Scientist: The surface this antibody Fv covers on Gp26, from Donellivirus gee, is mostly loop with a little helix, and it mixes acidic side chains with hydrophobic ones.

The target sequence is: MAGGFKNFGPTYNSTPYVRLGYEGILNGAHDIDVAGLNGVEQLAGKFATIGANGVKLAGDNGTNAVGLFREDLGDMVNASEKASFYFRGGEYYVNISRTSLTAAGIAAGDEITCDADGKMIKFTGTGKALGVVTHVGEYRAGNMYEKATQGVTDTDTFIGFIMYV

The starting antibody is: VH: EVQLVESGGGLVQPGGSLRLSCAASGFPISKYYMSWVRQAPGKGLEWVSVIRTSGSTDYADSVKGRFTISRHNSKNTLYLQMNSLRAEDTAVYYCARIRILRYVWGQGTTVTVSS VL: DIVMTQSPSFLSASVGDRVTITCRASQGIKQYLAWYQQKPGKAPKLLIYAVSVLHSGVPSRFSGSGSGTEFTLTISSLQPEDFATYYCQQFYSADSWTFGQGTKLEIK

Predicted starting complex, target first:
Amino acid sequence: MAGGFKNFGPTYNSTPYVRLGYEGILNGAHDIDVAGLNGVEQLAGKFATIGANGVKLAGDNGTNAVGLFREDLGDMVNASEKASFYFRGGEYYVNISRTSLTAAGIAAGDEITCDADGKMIKFTGTGKALGVVTHVGEYRAGNMYEKATQGVTDTDTFIGFIMYV
Amino acid sequence: EVQLVESGGGLVQPGGSLRLSCAASGFPISKYYMSWVRQAPGKGLEWVSVIRTSGSTDYADSVKGRFTISRHNSKNTLYLQMNSLRAEDTAVYYCARIRILRYVWGQGTTVTVSS
Amino acid sequence: DIVMTQSPSFLSASVGDRVTITCRASQGIKQYLAWYQQKPGKAPKLLIYAVSVLHSGVPSRFSGSGSGTEFTLTISSLQPEDFATYYCQQFYSADSWTFGQGTKLEIK
């Protein structure tokens, strides 16, 4: 499929991916609840929760979310693979395709939450707000990761937000 | 569509060598763990070998030192070099792609080791 | 290597029966367990991964459960197409991914 999500690890040109804006706290040693991933491999930029078997996708209209996945799954073939996620707030930029950004209808100042697969959506009053959008658009000079130094193309777009959880 | 097609099976005498191939299509083999699994006639499945995305490999004890898994990324082909073959290596050999705790299987190729 | 032991090795049952197949690991393997169905002359098919997650297209009469070292595959109401050999496989080890010896399910 052309133009879909990439499933590579944390590269700046991969979509989706997460960049730290300010004051995030990363953990990195949790087992993965494979059943709780609902077949989703591209985790970066989706919200996380903790279940009995490890880290899984948040859901329940955001009410169980505890953090934000930093990176996609690795090869995920045995117990040695772990997941990492940001927690306790911070500011993050999540890459998103231009098509997906348009469909989301998210603008600066909007609150966000997640759907049943932990995917960021606009908060409209049901469940729990997980953050507030600070930036929407393309990478620019003076953005934390200038296009020339990060390999980001002009077609890359993002949602920047302050995370409440 | 994901497809795995094994080839290179046949009849070989004990002590001989044989090289199996697995042509993959619909995905790049360099981005997945790839594995060989075998099944002797009337017997169960036996894991044989894996090659990881890093290129590192591992083998079942029953074949260690005799079999070598490898791949050619630009040809999108997995290989199993089998040396010092024994009667107990007689089996259908399956190529498999592994991701997220599950196998996608080929249809198999038959190796018979007999004098 | 982690040894996977299935029981029974052979099971005779009638259409409509509830059947249970057990897989025991020689050490704890957490969620890293899959079940396969294989019919004669065909490659195995994935039924269940991560202990209890049904693969796409697998009928809901199949279920998996268990934890630690003991796992079960259950068929709640046996159908004619379910007569096959069933295998468990562990993915817990970093360097080997062994199968159980198989359970052949035949019509009574």

Colleague: All the structures and binding effects we discuss are model predictions, not experimental findings. H: and L: mark the heavy and light chains, numbered sequentially, and residues without a prefix belong to the target. At the start, H:Arg99 and H:Arg102 pair with Glu41, and L:Lys30 with Asp31, while nonpolar and aromatic side chains gather around Val34, Val77 and Ala79. Each design is compared with its parent, the best one so far.

Scientist: Would H:Y33N with L:Y92K be considered an affinity-maturing change?

Colleague: No, it is predicted to erode affinity. In the parent, H:Tyr33 of CDR-H1 lies against Asp75 and Val77, and L:Tyr92 of CDR-L3 against Ala79. The variant cannot be placed reliably, but asparagine and lysine probably make poor substitutes for those broad rings.

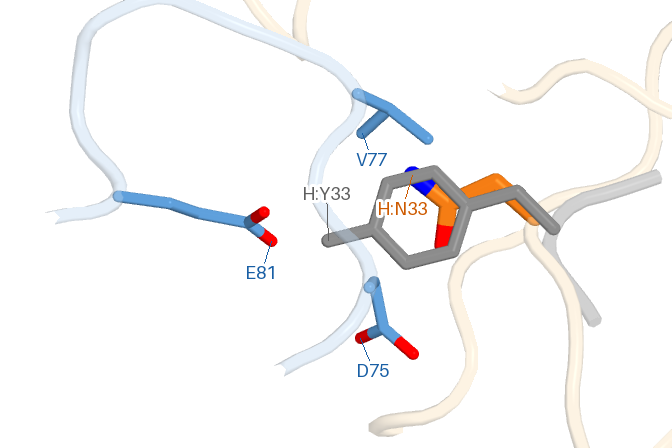
H:Y33N overlaid on the parent's pose near Asp75 and Val77, with the old side chain gray, the new one orange and target residues blue. In every panel, a dashed line is a polar contact in that particular model; some don't hold up in repeat predictions, and the text doesn't count them.

Scientist: So if I introduce H:L101N and L:A50M, does binding go down?

Colleague: Yes, predicted binding drops. H:Leu101 in CDR-H3 touches Val34 and Val77, and L:Ala50 in CDR-L2 also meets Val34. The new contacts are uncertain. Asparagine may be too polar for these valines, and methionine too long for alanine's space.

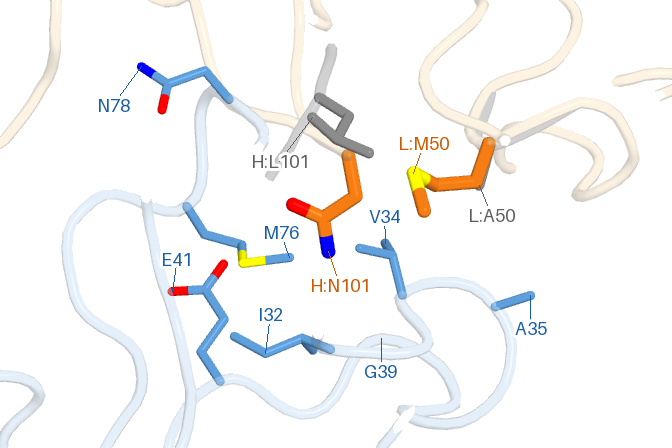
H:L101N and L:A50M overlaid on the parent's pose near Val34, Ala35 and Met76.

Scientist: Does the variant with H:R99W, L:A50W and L:Y92K hold onto the target as well as before?

Colleague: No, it is expected to hold on less well. No dependable structure emerges, but tryptophan cannot reproduce the salt bridge from H:Arg99 to Glu41. The light-chain mutations may also crowd Val34 and uncover Ala79.

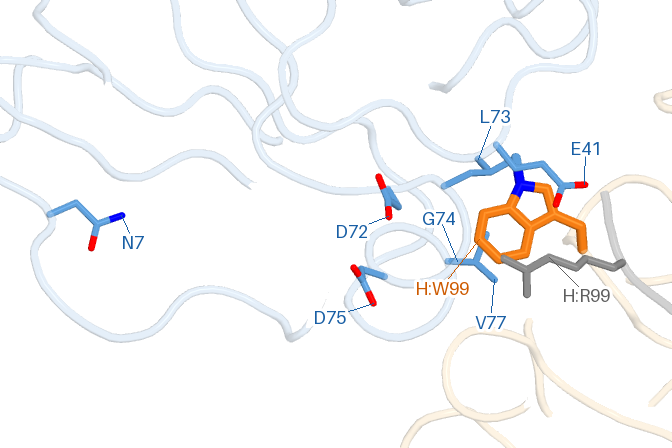
H:R99W with Glu41, Leu73 and Asp75.

Scientist: Categorise H:T53K, H:I100F and L:A94S together: affinity-enhancing, affinity-reducing or affinity-neutral.

Colleague: Strongly affinity-enhancing in the prediction, so this becomes the parent. H:Thr53 in CDR-H2 only grazes Asp75, whereas the longer, positive lysine forms a salt bridge with it. H:Ile100 rests on Glu41; phenylalanine keeps that contact and spreads over Leu73, Asp75 and Met76, while its backbone hydrogen-bonds to those of Asp75 and Met76. L:Ser94, like the alanine, just brushes Asn78.

Nearby, H:Leu101 shifts from Val77 to Met76, L:Trp97 trades packing against Val77 for a hydrogen bond to its backbone, and L:Phe91 gains a backbone bond with Ala79. H:Arg102 loses its bridge to Glu41. The heavy-chain mutations look the likelier contributors, though neither is tested alone.

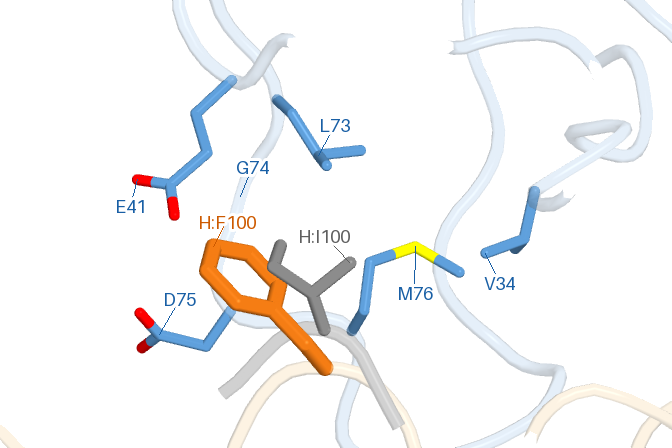
H:I100F with Glu41, Leu73, Asp75 and Met76.

Scientist: What verdict would you give H:R99W, L:S93L and L:S94A for binding the target?

Colleague: Unfavourable; computed binding falls sharply. Both CDR-L3 serines sit at the fringe of Asn78, while H:Arg99 pairs with Glu41. Losing that charge is again a plausible cause, although there is no trustworthy pose to confirm it.

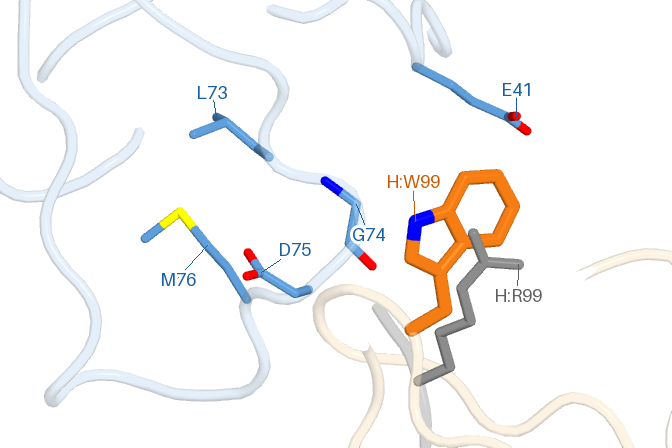
H:R99W with Glu41, Asp75 and Met76.

Scientist: Is the variant with H:K31G, H:F100N and H:L101W a poorer binder than the parent?

Colleague: Yes, a far poorer one by prediction. H:Lys31 in CDR-H1 hardly reaches Asp75, but H:Phe100 and H:Leu101 together cover Leu73, Met76 and Val34. The new arrangement is unresolved. I suspect that a small polar residue beside a very bulky one fits this hydrophobic patch badly.

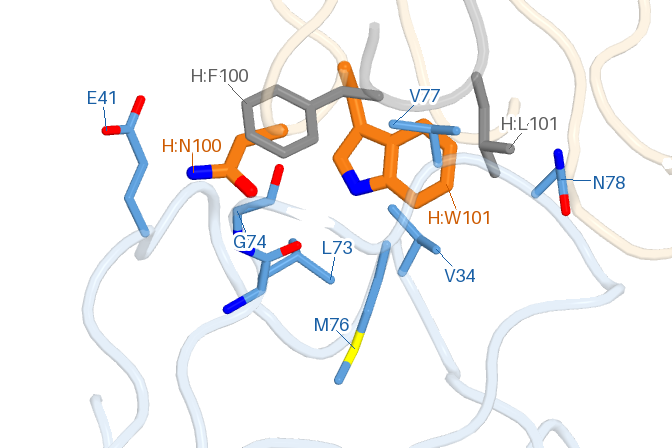
H:F100N and H:L101W with Val34, Leu73 and Met76.

Scientist: Would H:Y33V, H:K53H and L:Y32F mature affinity?

Colleague: No, they erode modelled affinity. H:Val33 still meets Val77, and L:Phe32 in CDR-L1 keeps the tyrosine's contacts with Asn78 and Ala79. But H:His53, shorter than lysine and mostly uncharged, loses the Asp75 bridge, and L:Gln31 loses its hydrogen bond to the Val34 backbone. Those losses seem to outweigh the gains: H:Tyr32 reaches Asp75, H:Leu101 regains Val77 and H:Arg102 regains Glu41.

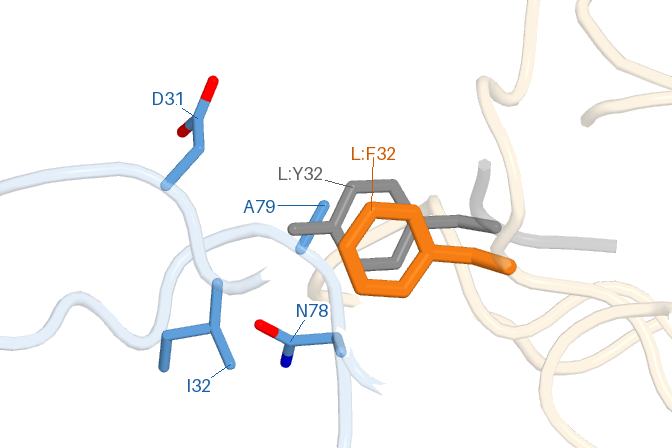
L:Y32F with Asn78 and Ala79.

Scientist: If I introduce H:F100L, H:L101A and L:Y49G, does binding go down?

Colleague: Yes, it is predicted to drop steeply. All three side chains shrink, including the framework residue L:Tyr49, which leans on Val34. Without a reliable pose, I can only infer that too little bulk remains to cover Val34, Leu73 and Met76.

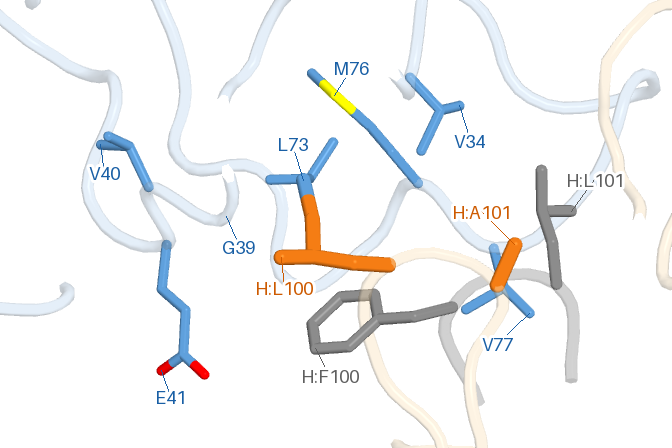
H:F100L and H:L101A with Val34, Glu41, Leu73 and Met76.

Scientist: With H:L101H and L:Y32L, does the antibody hold on as well as before?

Colleague: No, its predicted hold is much weaker. The parent sets H:Leu101 against Val34 and Met76, and L:Tyr32 against Asn78 and Ala79. Where the replacements settle is unclear, but histidine brings polarity to a greasy spot, and leucine lacks tyrosine's flat face. Either could hurt.

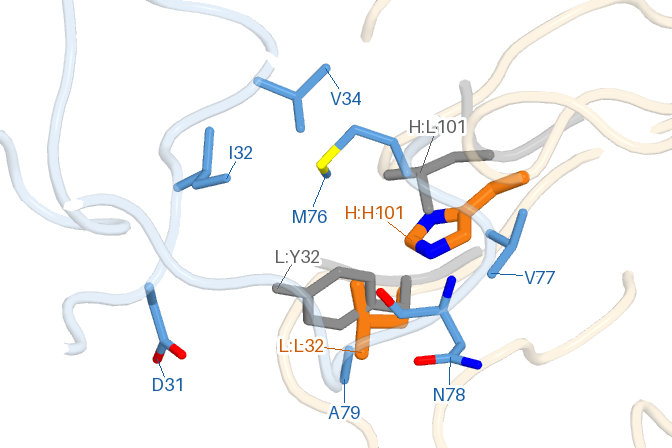
H:L101H and L:Y32L overlaid on the parent's pose near Val34, Met76, Asn78 and Ala79.

Scientist: How would you categorise H:K31S with L:V53T?

Colleague: As affinity-enhancing in the model, and both mutations carry forward. H:Ser31 skims Asp75, as the lysine does. In CDR-L2, L:Val53 rests on Ala35, whereas threonine lightly touches Asn38 and Gly39. Elsewhere, H:Arg102 recovers its Glu41 bridge, L:Tyr32 reaches Val34 and L:Gln31 meets Asn53. In exchange, H:Phe100 stops packing against Asp75, and L:Gln31 gives up its hydrogen bonds to the Ile32 and Val34 backbones. The mutated residues' own contacts don't explain the gain, which may be indirect.

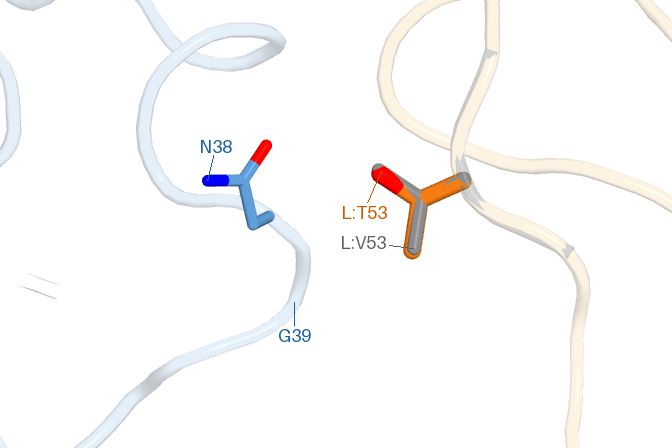
L:V53T near Asn38 and Gly39, with the earlier binder overlaid on the new pose.

Scientist: What is your verdict on H:I98Y, L:S52D and L:T53S?

Colleague: Unfavourable; expected binding goes down a long way. H:Ile98 in CDR-H3 sits against Val77, while L:Ser52 only grazes Ala35, and L:Thr53 Asn38 and Gly39. No convincing complex emerges. Tyrosine may be too large beside Val77, and aspartate may be unwelcome near an already acidic surface.

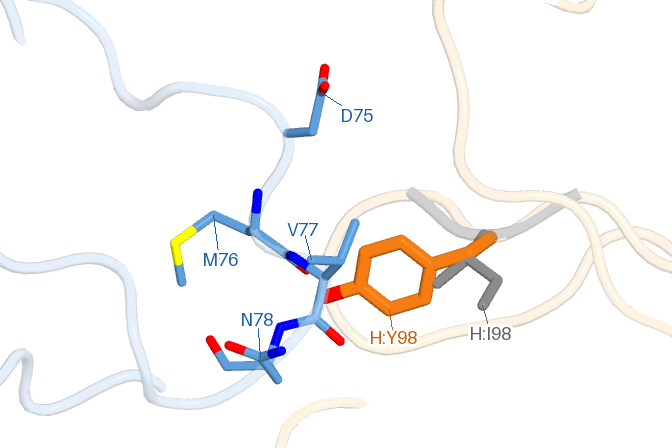
H:I98Y overlaid on the parent's pose near Met76 and Val77.

Scientist: Is the design with L:T53V, L:S94A and L:W97F a poorer binder than the parent?

Colleague: Yes, it is predicted to be much poorer. L:Val53 returns to Ala35, and L:Ala94 brushes Ser80 as well as Asn78. L:Phe97 in CDR-L3 lies against Asn78, but lacks the ring NH that lets tryptophan bond to the Val77 backbone. L:Tyr32 also leaves Val34, although H:Leu101 regains Val77 and L:Gln31 its bond to Ile32. The missing tryptophan bond is a reasonable suspect, but the two reversions may contribute.

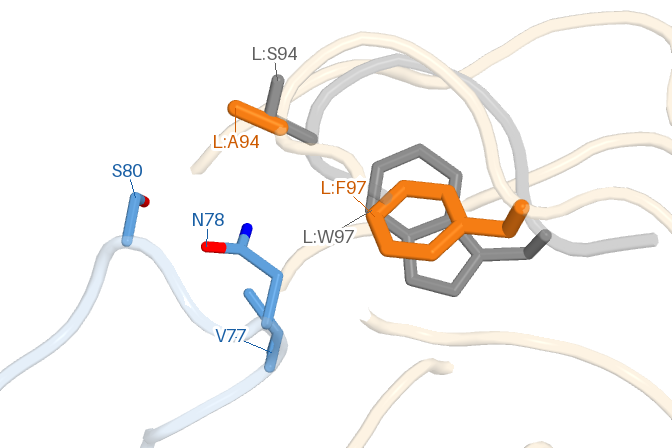
L:W97F and L:S94A with Val77, Asn78 and Ser80.

Scientist: Would H:Y33F, H:R99T and L:Y32H count as affinity-maturing?

Colleague: No, they severely erode computed affinity. In the parent, H:Tyr33 touches Val77, H:Arg99 bridges to Glu41 and lies along Asp75, and L:Tyr32 spans Val34, Asn78 and Ala79. The variant's placement is uncertain. Threonine's lack of charge and histidine's smaller ring seem more disruptive than removing the H:Tyr33 hydroxyl.

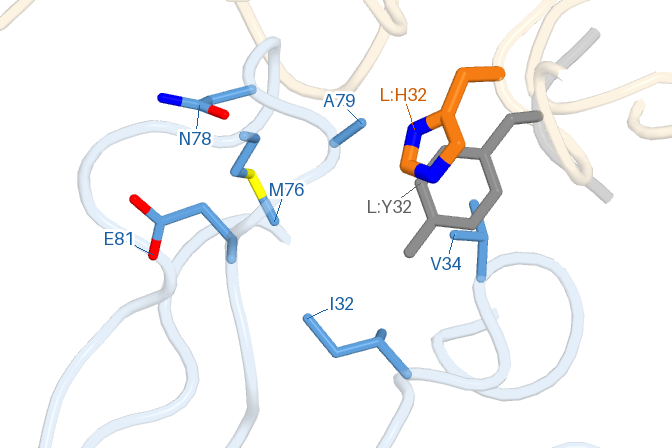
L:Y32H with Val34, Asn78 and Ala79.

Scientist: So if I introduce H:R99K and L:D95N, does binding go down?

Colleague: Yes, predicted binding drops heavily. L:Asp95 in CDR-L3 has no lasting target contact, and the variant gives no clear pose. Lysine keeps the charge of H:Arg99, so perhaps arginine's flat, branched tip matters near Glu41 and Asp75, or perhaps L:Asp95 supports its own loop.

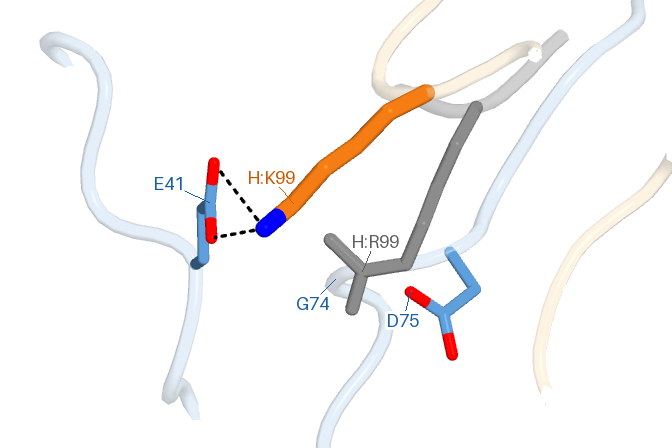
H:R99K with Glu41, Gly74 and Asp75.

Scientist: Does the variant with H:R52W, H:R99K and L:T53I hold on as well as the parent?

Colleague: No, far less well in the model. H:Arg52 in CDR-H2 has no stable contact, whereas tryptophan reaches Val77, as does H:Leu101. L:Ile53 sits more closely on Asn38 than threonine does. H:Lys99 keeps the Glu41 bridge but leaves Asp75. Meanwhile L:Phe91 and L:Tyr92 lose their backbone bonds with Ala79, and L:Gln31 loses Asn53. Added hydrophobic contact apparently cannot make up for these losses.

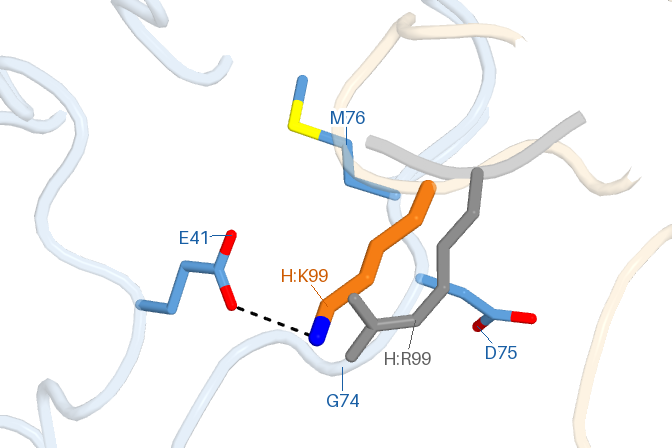
H:R99K with Glu41, Asp75 and Met76.

Scientist: Categorise L:Y32M, L:A50Q and L:S93G for me.

Colleague: Strongly affinity-reducing, by prediction. L:Tyr32 and L:Ala50 both meet Val34, the tyrosine also covers Asn78 and Ala79, and L:Ser93 skims Asn78. The new geometry is unsettled, but losing the ring, crowding Val34 with glutamine and loosening CDR-L3 with glycine could each play a part.

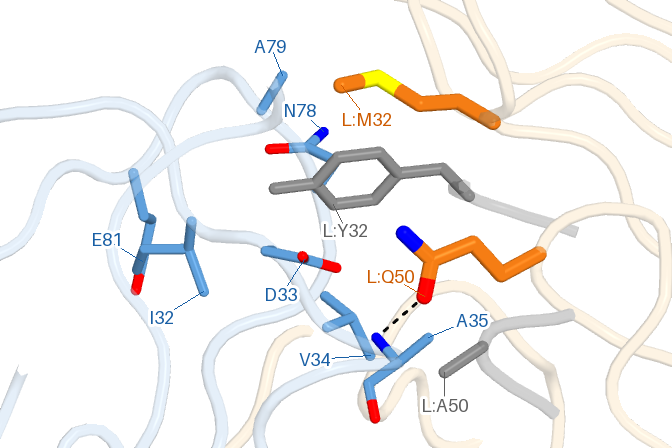
L:Y32M and L:A50Q with Val34, Asn78 and Ala79.

Scientist: Which design comes out best overall?

Colleague: The one carrying H:K31S, H:T53K, H:I100F, L:V53T and L:A94S. It is predicted to bind far better than the start, with moderate confidence in the modelled interface.

Its sequence is: VH: EVQLVESGGGLVQPGGSLRLSCAASGFPISSYYMSWVRQAPGKGLEWVSVIRKSGSTDYADSVKGRFTISRHNSKNTLYLQMNSLRAEDTAVYYCARIRFLRYVWGQGTTVTVSS VL: DIVMTQSPSFLSASVGDRVTITCRASQGIKQYLAWYQQKPGKAPKLLIYAVSTLHSGVPSRFSGSGSGTEFTLTISSLQPEDFATYYCQQFYSSDSWTFGQGTKLEIK

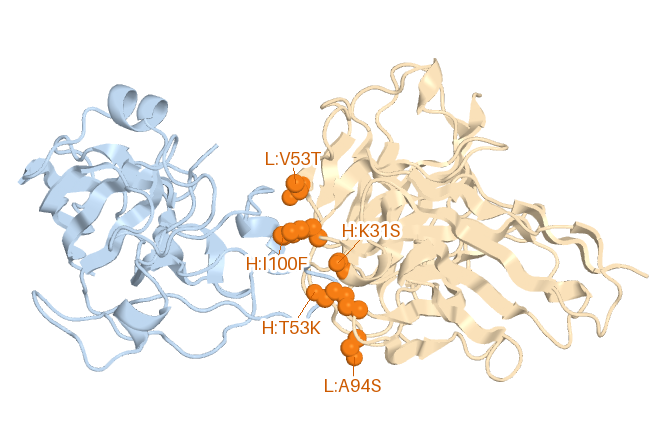
The whole final complex, with the target pale blue, the binder pale orange and side chains that differ from the start as orange spheres.

Scientist: What does this target want from a binder?

Colleague: The predictions favour positive charges facing its acids: H:Lys53 at Asp75, H:Arg99 and H:Arg102 at Glu41, and L:Lys30 at Asp31. They favour fitted hydrophobic cover, with aromatic H:Phe100 over Leu73 and Met76, H:Leu101 between Val34 and Met76, and H:Tyr33 and H:Ile98 at Val77. On the light chain they prefer the L:Tyr32 ring and small L:Ala50 beside Val34. The target backbone from Asp75 to Ala79 also offers hydrogen bonds, taken up by the L:Trp97 side chain and the backbones of H:Phe100, H:Leu101, L:Phe91 and L:Tyr92.

Because the mutations come in groups, each preference is an inference. Still, the predictions argue against replacing H:Arg99, even with lysine, against shrinking H:Phe100 or enlarging L:Ala50, and against polar, tiny or bulky substitutes for H:Leu101. They also discourage gaining extra packing at the cost of those backbone hydrogen bonds.